Mutations in a minibinder against nucleoside 2-deoxyribosyltransferase

The target is a nucleoside 2-deoxyribosyltransferase from a marine sediment metagenome.

Target sequence: MNIYLAARFRDRKRLRSVRDKLWNMGHEVVSSWLDEVRKPKFLTVQEWHCKLATKDLTEIRSADLLILDTLGNLMQGAGGGREFEFGFAYGQFHKKLVFLVGKRNNAFHALVDKQFPSWIAALRYIEICRRYYE

Starting binder sequence: SKPQELAEIEQEQLRILGKLVNARQEFSRAAKSGKASSGELDAIAARIRSFNGQLDVLEAQFQKLQPEIQADEEAQ

Predicted starting complex, target first:
């Protein structure tokens, strides 16, 4: 599967570890934001943010599954970019699976296909169950 | 801190999951080879059960800690 991980940028180290496990299972993680690089000097901040956002949305469109992490709210403070990505994936005309890892924090989180209390619960499910989308 | 403990439990769960996936692959290779003894297959299966047990214990700790962190935040 092509999998997009939606989490806070401050959590990228944690989510790189999740990516490593998904890679070992034979999945592709398409979230390039996990390895974000510096802004080129010839771009304004706005131009750079536009390029990053457009790239992220393109990656979400290419994914079979988006997994939203809200566990970061318990470990560090909140951030909103991942909620936009969740809404974008859910609103895609072509069906995508949307999973939540962590607690539901708003009414829209009730729309996910599956919710897990931890990354280990989600990863054990993904490893065992290969036929959810069939 | 409790938030730091939660992150540490997650890291340990991921570490053990890596070992579990590797052990499952080892079992599959040994079983498909037709050359592994039943004793060898039983030894790998025992390790798989042990890793699953360790993950279950850590998951219980992880899920217990989440509402404690939320209760602490609401009390502030």
């Amino acid at each position: 599967m092509n999998i997009y991980l939606a989490a806070r940028f401050r959590d990228r180290k944690r989510l790189r570890s999740v990516r490593d496990k998904l890679w070992n299972m034979g999945h592709e993680v398409v979230s390039s934001w996990l390895d974000e690089v510096r802004k080129p000097k010839f771009l304004t901040v706005q131009e750079w943010h536009c390029k990053l956002a457009t790239k992220d949305l393109t990656e979400i469109r290419s994914a079979d599954l988006l997994i939203l992490d809200t566990l970061g709210n318990l470990m560090q403070g909140a951030g909103g970019g991942r909620e936009f990505e969740f809404g974008f994936a859910y609103g895609q005309f072509h069906k995508k699976l949307v999973f939540l890892v962590g607690k539901r924090n708003n009414a829209f989180h009730a729309l996910v296909d599956k919710q897990f209390p931890s990354w280990i619960a989600a990863l054990r499910y993904i490893e065992i169950c290969r036929r959810y989308y069939e | 801190s409790k938030p730091q403990e939660l992150a540490e439990i997650e890291q340990e769960q991921l570490r053990i999951l890596g070992k579990l996936v590797n052990a499952r692959q080892e079992f599959s290779r040994a079983a498909k080879s037709g050359k592994a003894s039943s004793g060898e297959l039983d030894a790998i299966a025992a390790r798989i059960r042990s890793f699953n047990g360790q993950l279950d214990v850590l998951e219980a700790q992880f899920q217990k800690l989440q509402p404690e962190i939320q209760a602490d935040e609401e009390a502030q």

All structures and binding outcomes described here are computed predictions, with no measurement behind them.

The first candidate carries E10Q, in the binder's first helix, where Glu10 forms a salt bridge with target Arg14. The mutation is predicted to be harmful and is dropped. No reliable binding pose emerges, but since glutamine keeps the size of glutamate, the missing charge is the likely cause.

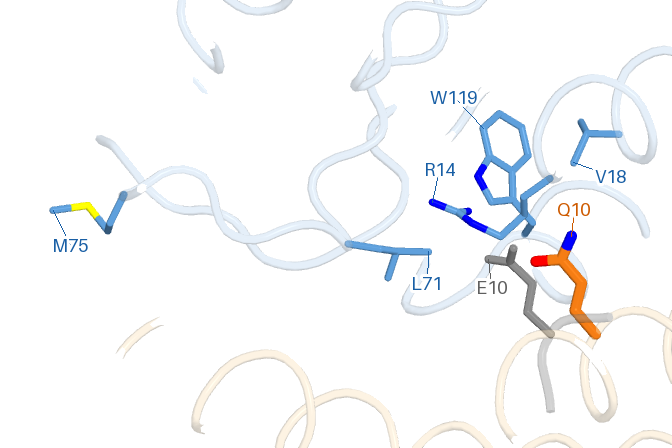
E10Q, with the old side chain in gray, the new one in orange and target residues, including Arg14 and Trp119, in blue. Each close-up shows one of several predicted models, with close polar atoms joined by dashes; a bond that most other predictions lack is treated as absent in the text.

In L17M/Q25L/N52E, the original Leu17 rests against target Ile120 and Leu123, Gln25 grazes target Asn24, and Asn52, in the second helix, hydrogen-bonds to target Arg124. The calculation strongly disfavors this candidate. Its placement is uncertain, and disturbed hydrophobic packing, a lost hydrogen bond or both could be responsible.

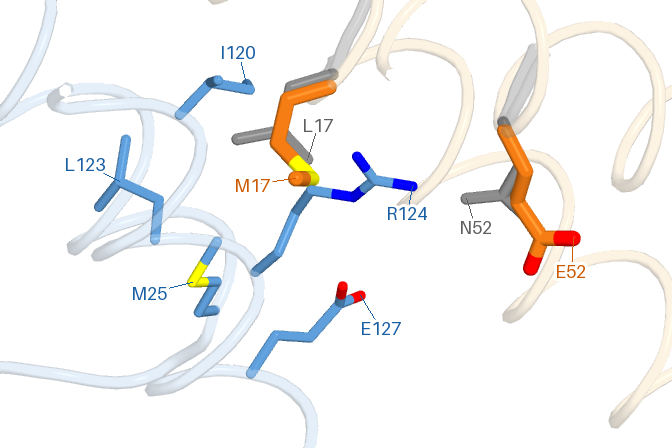
L17M and N52E, overlaid on the earlier pose near target Ile120, Leu123 and Arg124.

L17M alone changes only the leucine that lies on target Ile120 and Leu123. It is inferior to the starting design by the score, though less so than the triple mutant. New contacts cannot be assigned. Methionine is also hydrophobic, so the branched, less flexible shape of leucine probably matters here.

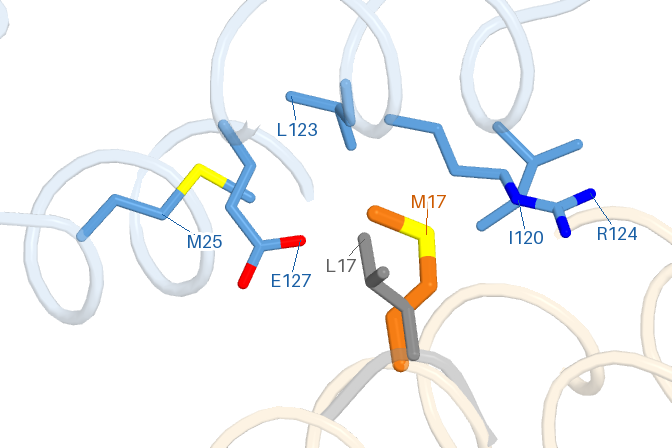
L17M on the earlier pose, beside target Met25, Ile120 and Leu123.

L17M/F62N/Q63I adds two changes in the second helix, where Phe62 contacts target Leu71 and Ser118, and Gln63 lies against target Pro117. The combination is predicted to be very harmful, and it yields no dependable pose. The loss exceeds that from L17M alone, suggesting that the aromatic ring, the glutamine or both contribute.

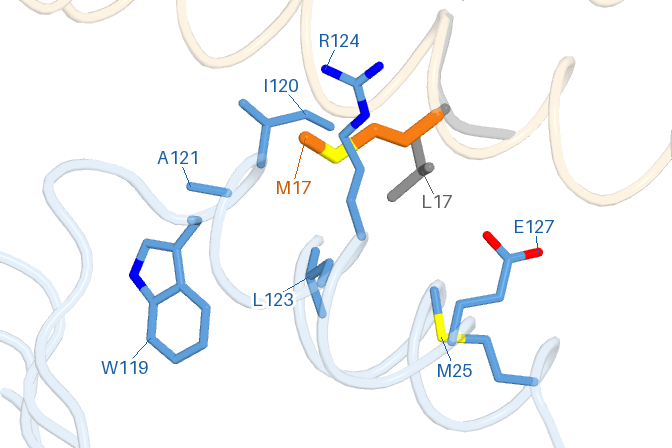
L17M from this combination, placed on the earlier pose near target Ile120 and Leu123.

L17A/V21H/F62I replaces the same Leu17 and Phe62, along with Val21, which only brushes target Met25 and Glu127. By the score it is far inferior. The model cannot place it with confidence. Alanine may leave a gap over target Ile120 and Leu123, although the other mutations could share the blame.

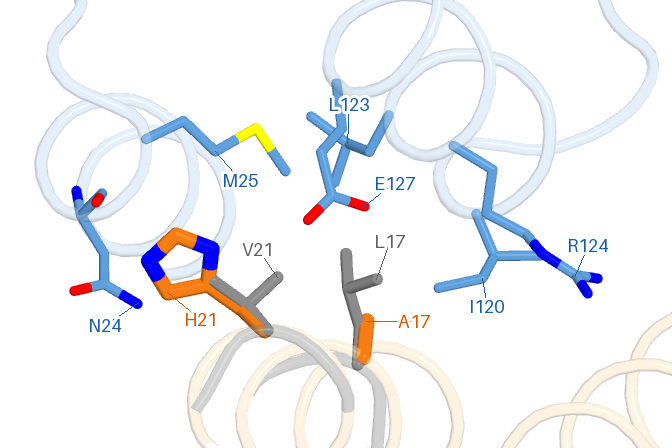
L17A and V21H on the earlier pose, with target Met25, Ile120, Leu123 and Glu127.

E10D shortens the binder side chain that pairs with target Arg14 by one methylene group. The calculation disfavors it heavily and settles on no clear pose. Taken with E10Q, this suggests that the salt bridge needs both a negative charge and the reach of glutamate.

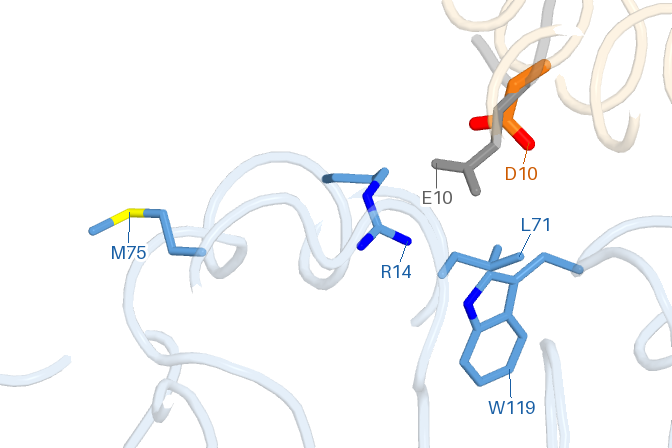
E10D beside target Arg14, Leu71, Met75 and Trp119.

P3H alters the start of the first helix, where Pro3 sits against target Met75. It is predicted to be harmful. The bound arrangement is unresolved, but a larger, more polar histidine may suit that nonpolar contact less well.

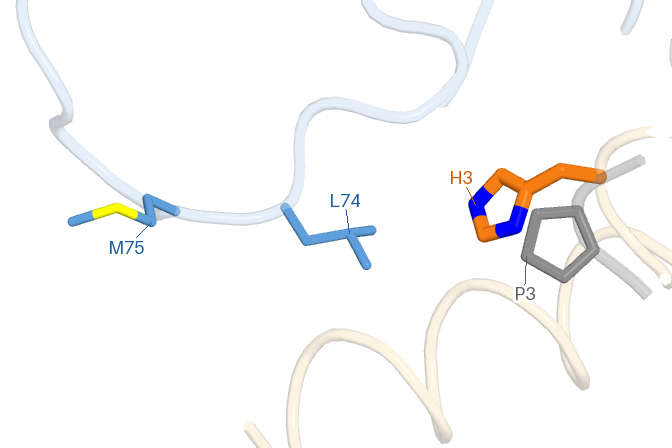
P3H near target Leu74 and Met75.

In L6V/E59A/Q70E, the original Leu6 touches target Leu74 and Met75, Glu59 hydrogen-bonds to target Ser118, and Gln70 lies along target Lys103 and hydrogen-bonds to it. This candidate is much inferior by the score and has no trustworthy pose. Valine has less reach and an alanine side chain cannot hydrogen-bond, but no single cause is isolated.

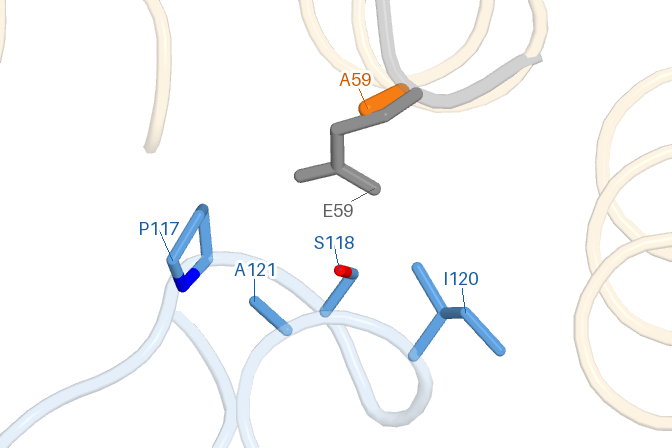
E59A, overlaid on the earlier pose near target Pro117 and Ser118.

P3V/L14Q/V21A lies wholly in the first helix, replacing the proline on target Met75, the leucine on target Ser17 and Lys21, and the lightly engaged Val21. It is strongly disfavored by the calculation, with its contacts left undetermined. Loss of nonpolar surface at binder positions 14 and 21 is one plausible reason.

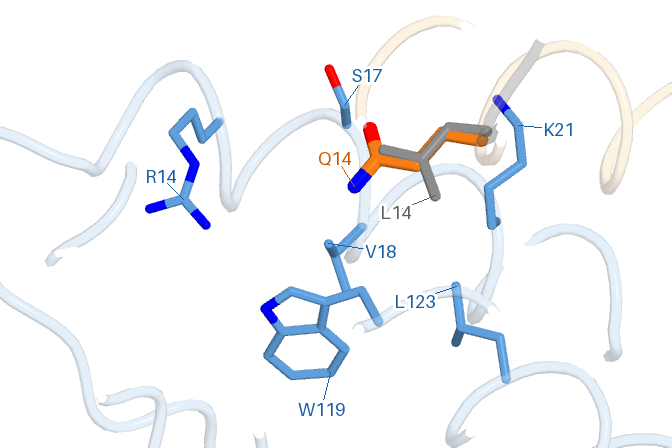
L14Q on the earlier pose, among target Ser17, Val18 and Lys21.

E59R reverses the charge of the binder residue that bonds to target Ser118. The mutation is predicted to be very harmful, so the starting sequence remains the best design so far. No convincing pose is found. Arginine probably cannot replace glutamate as a hydrogen-bond acceptor, and nearby target Arg124 may repel it.

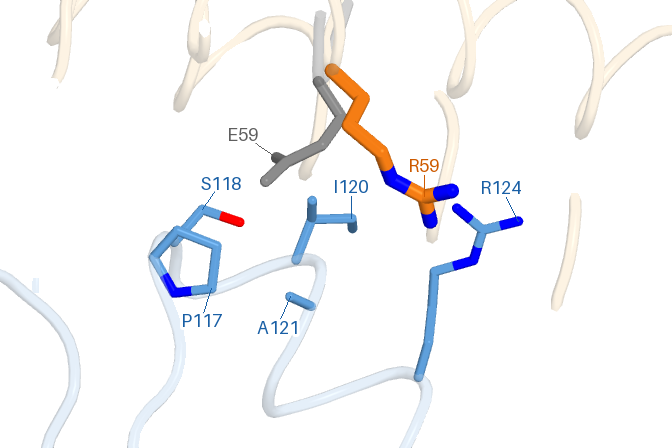
E59R, placed on the earlier pose beside target Ser118 and Arg124.

R24Y replaces a first-helix arginine that lies against target Glu127 and forms a salt bridge with it. The calculation favors this candidate, which becomes the best design so far. Tyr24 rests on target Glu127 and Arg131. Binder Leu17 and Val21 gain contact with target Met25, while binder Ala7 leaves target Met75. The ring may repay the lost salt bridge by offering a broad packing surface and removing a positive charge near Arg131.

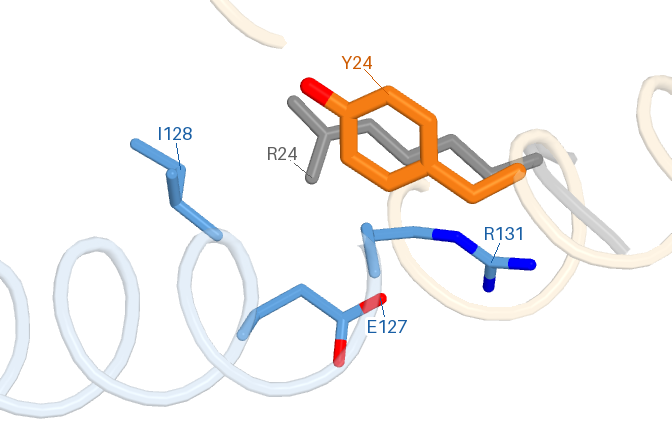
R24Y with target Glu127, Ile128 and Arg131.

With Tyr24 retained, Q13W/E68R/D72P changes Gln13, which contacts target Ile120, Glu68, which has a backbone hydrogen bond with target Lys103, and Asp72, which skims target Arg104. The result is far inferior by the score and cannot be placed reliably. Tryptophan may crowd the interface and proline may disrupt the second helix, but their effects cannot be separated from the charge reversal.

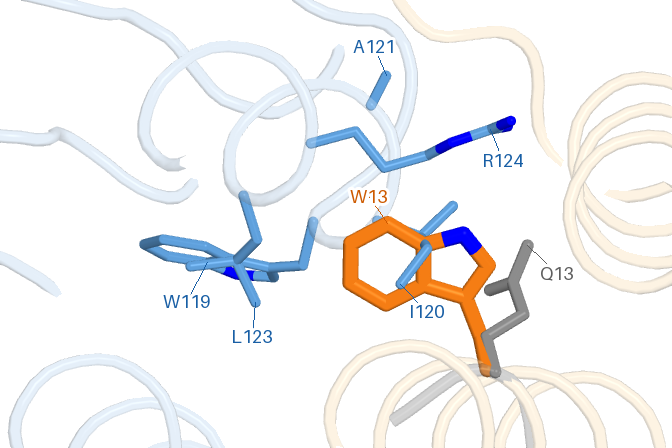
Q13W on the earlier pose, near target Trp119 and Ile120.

Q66L replaces a binder amide that hydrogen-bonds to the backbone of target Pro117. It is predicted to be very harmful relative to the R24Y design. Although the pose is uncertain, leucine cannot make that bond and might leave a backbone polar group without a partner.

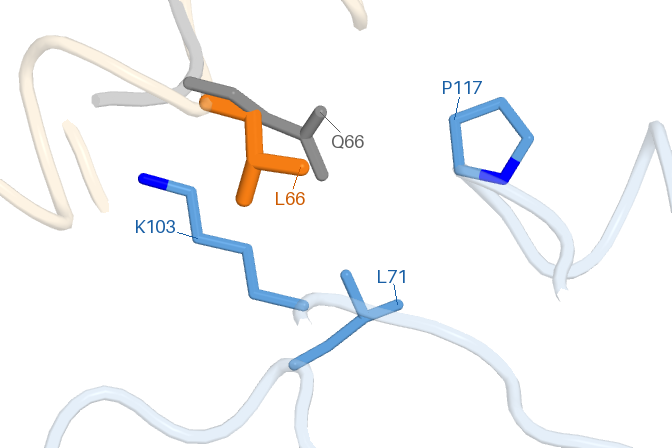
Q66L, overlaid on the earlier pose with target Leu71, Lys103 and Pro117.

In L14F/F27E/I69V, the original Leu14 touches target Ser17 and Lys21, Phe27 has no stable contact, and Ile69 scarcely reaches target Lys103. This candidate is far superior by the score, and all three mutations are carried forward with R24Y. Phe14 lies against target Ser17, Val18, Trp119 and Leu123 and has a backbone hydrogen bond with target Lys21. Glu27 forms a salt bridge with target Arg131, whereas Val69 makes no lasting contact. The binder also shifts, so that its Gln66 rests on target Leu71 and bonds to that residue's backbone, its Gln70 bonds to the backbone of target Thr70, and its Phe62 leaves Leu71. Fuller hydrophobic packing and the new charge pair are both plausible causes, but neither is tested alone.

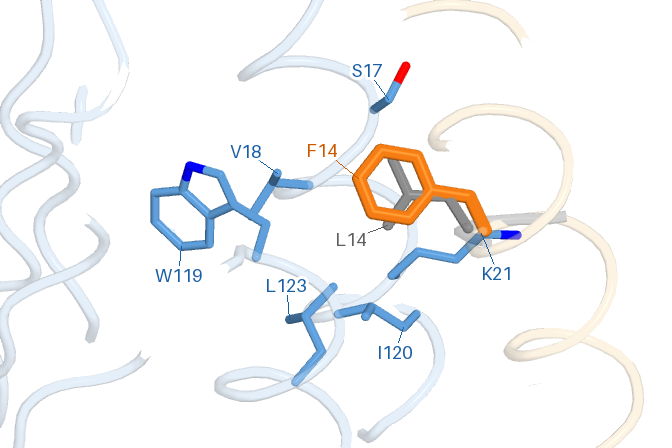
L14F among target Ser17, Val18, Lys21, Trp119 and Leu123.

Y24F/L55M/E59Q alters the tyrosine on target Glu127 and Arg131, the leucine on target Ile120 and Arg124, and the glutamate bonded to target Ser118. Conservative as these mutations are, the calculation strongly disfavors them against the best design so far, and no firm pose results. The tyrosine hydroxyl, the leucine branch or the glutamate charge could each matter.

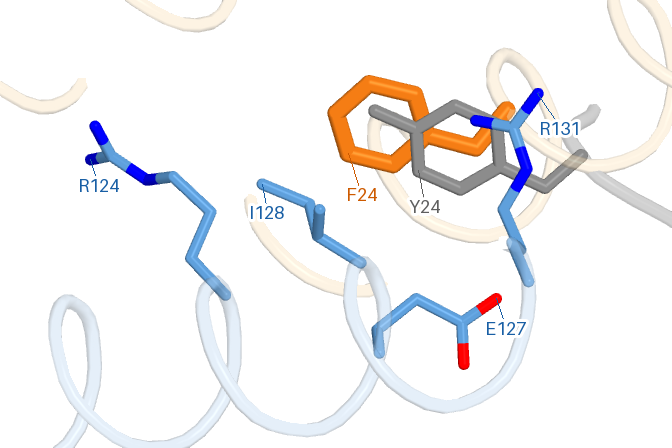
Y24F beside target Glu127 and Arg131.

N52E/D72E/E73Q acts on the second helix, where Asn52 hydrogen-bonds to target Arg124, Asp72 has no stable partner, and Glu73 forms salt bridges with target Arg8 and Arg10 while touching target Asn73. The set is predicted to be very harmful and is not kept. Binder Glu52 and Gln73 only graze target Arg124 and Asn73, respectively. Phe14 loses its backbone bond with target Lys21, and Gln66 loses its hold on target Leu71. Weakened polar anchoring at two sites probably explains the decline, and an acid placed near an arginine evidently need not form a salt bridge.

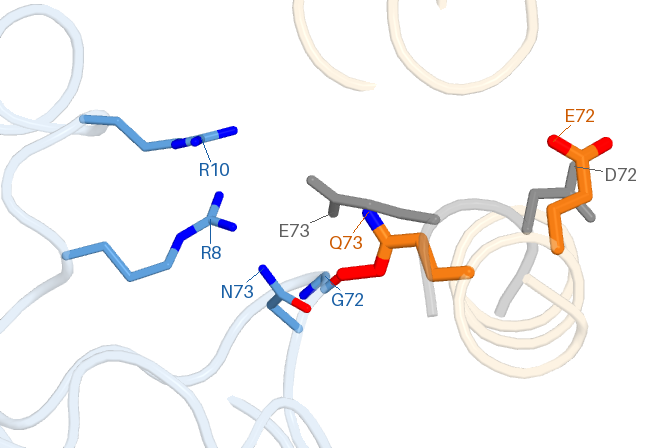
E73Q and D72E near target Arg8, Arg10 and Asn73.

The best design overall carries L14F/R24Y/F27E/I69V and is far superior to the starting design by the score.

Final binder sequence: SKPQELAEIEQEQFRILGKLVNAYQEESRAAKSGKASSGELDAIAARIRSFNGQLDVLEAQFQKLQPEVQADEEAQ

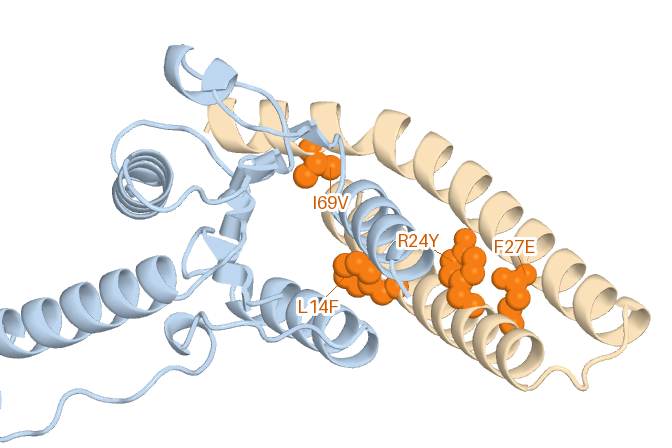
The final complex, with the target in pale blue, the binder in pale orange and side chains that differ from the start as orange spheres.

The predictions favor a binder with a closely fitted hydrophobic center. This means an aromatic Phe14 against target Val18, Trp119 and Leu123, a branched Leu17 on target Met25, Ile120 and Leu123, and Val21 and Leu55 alongside. Near target Glu127 and Arg131, tyrosine is preferred to arginine at binder position 24.

Around this center, the favored design meets target arginines with acids: Glu10 pairs with Arg14, Glu27 with Arg131, Asp56 with Arg124, and Glu73 with Arg8 and Arg10. Binder Asn52, Glu59, Gln63, Gln66 and Gln70 supply hydrogen bonds, the glutamines to the target backbone. The clearest predicted liabilities, each seen as a single mutation, are neutralizing or shortening Glu10, histidine at position 3, methionine at 17, arginine at 59 and leucine at 66. Replacing binder Asn52, Phe62 or Glu73 is also disfavored, although that evidence comes only from combined mutations.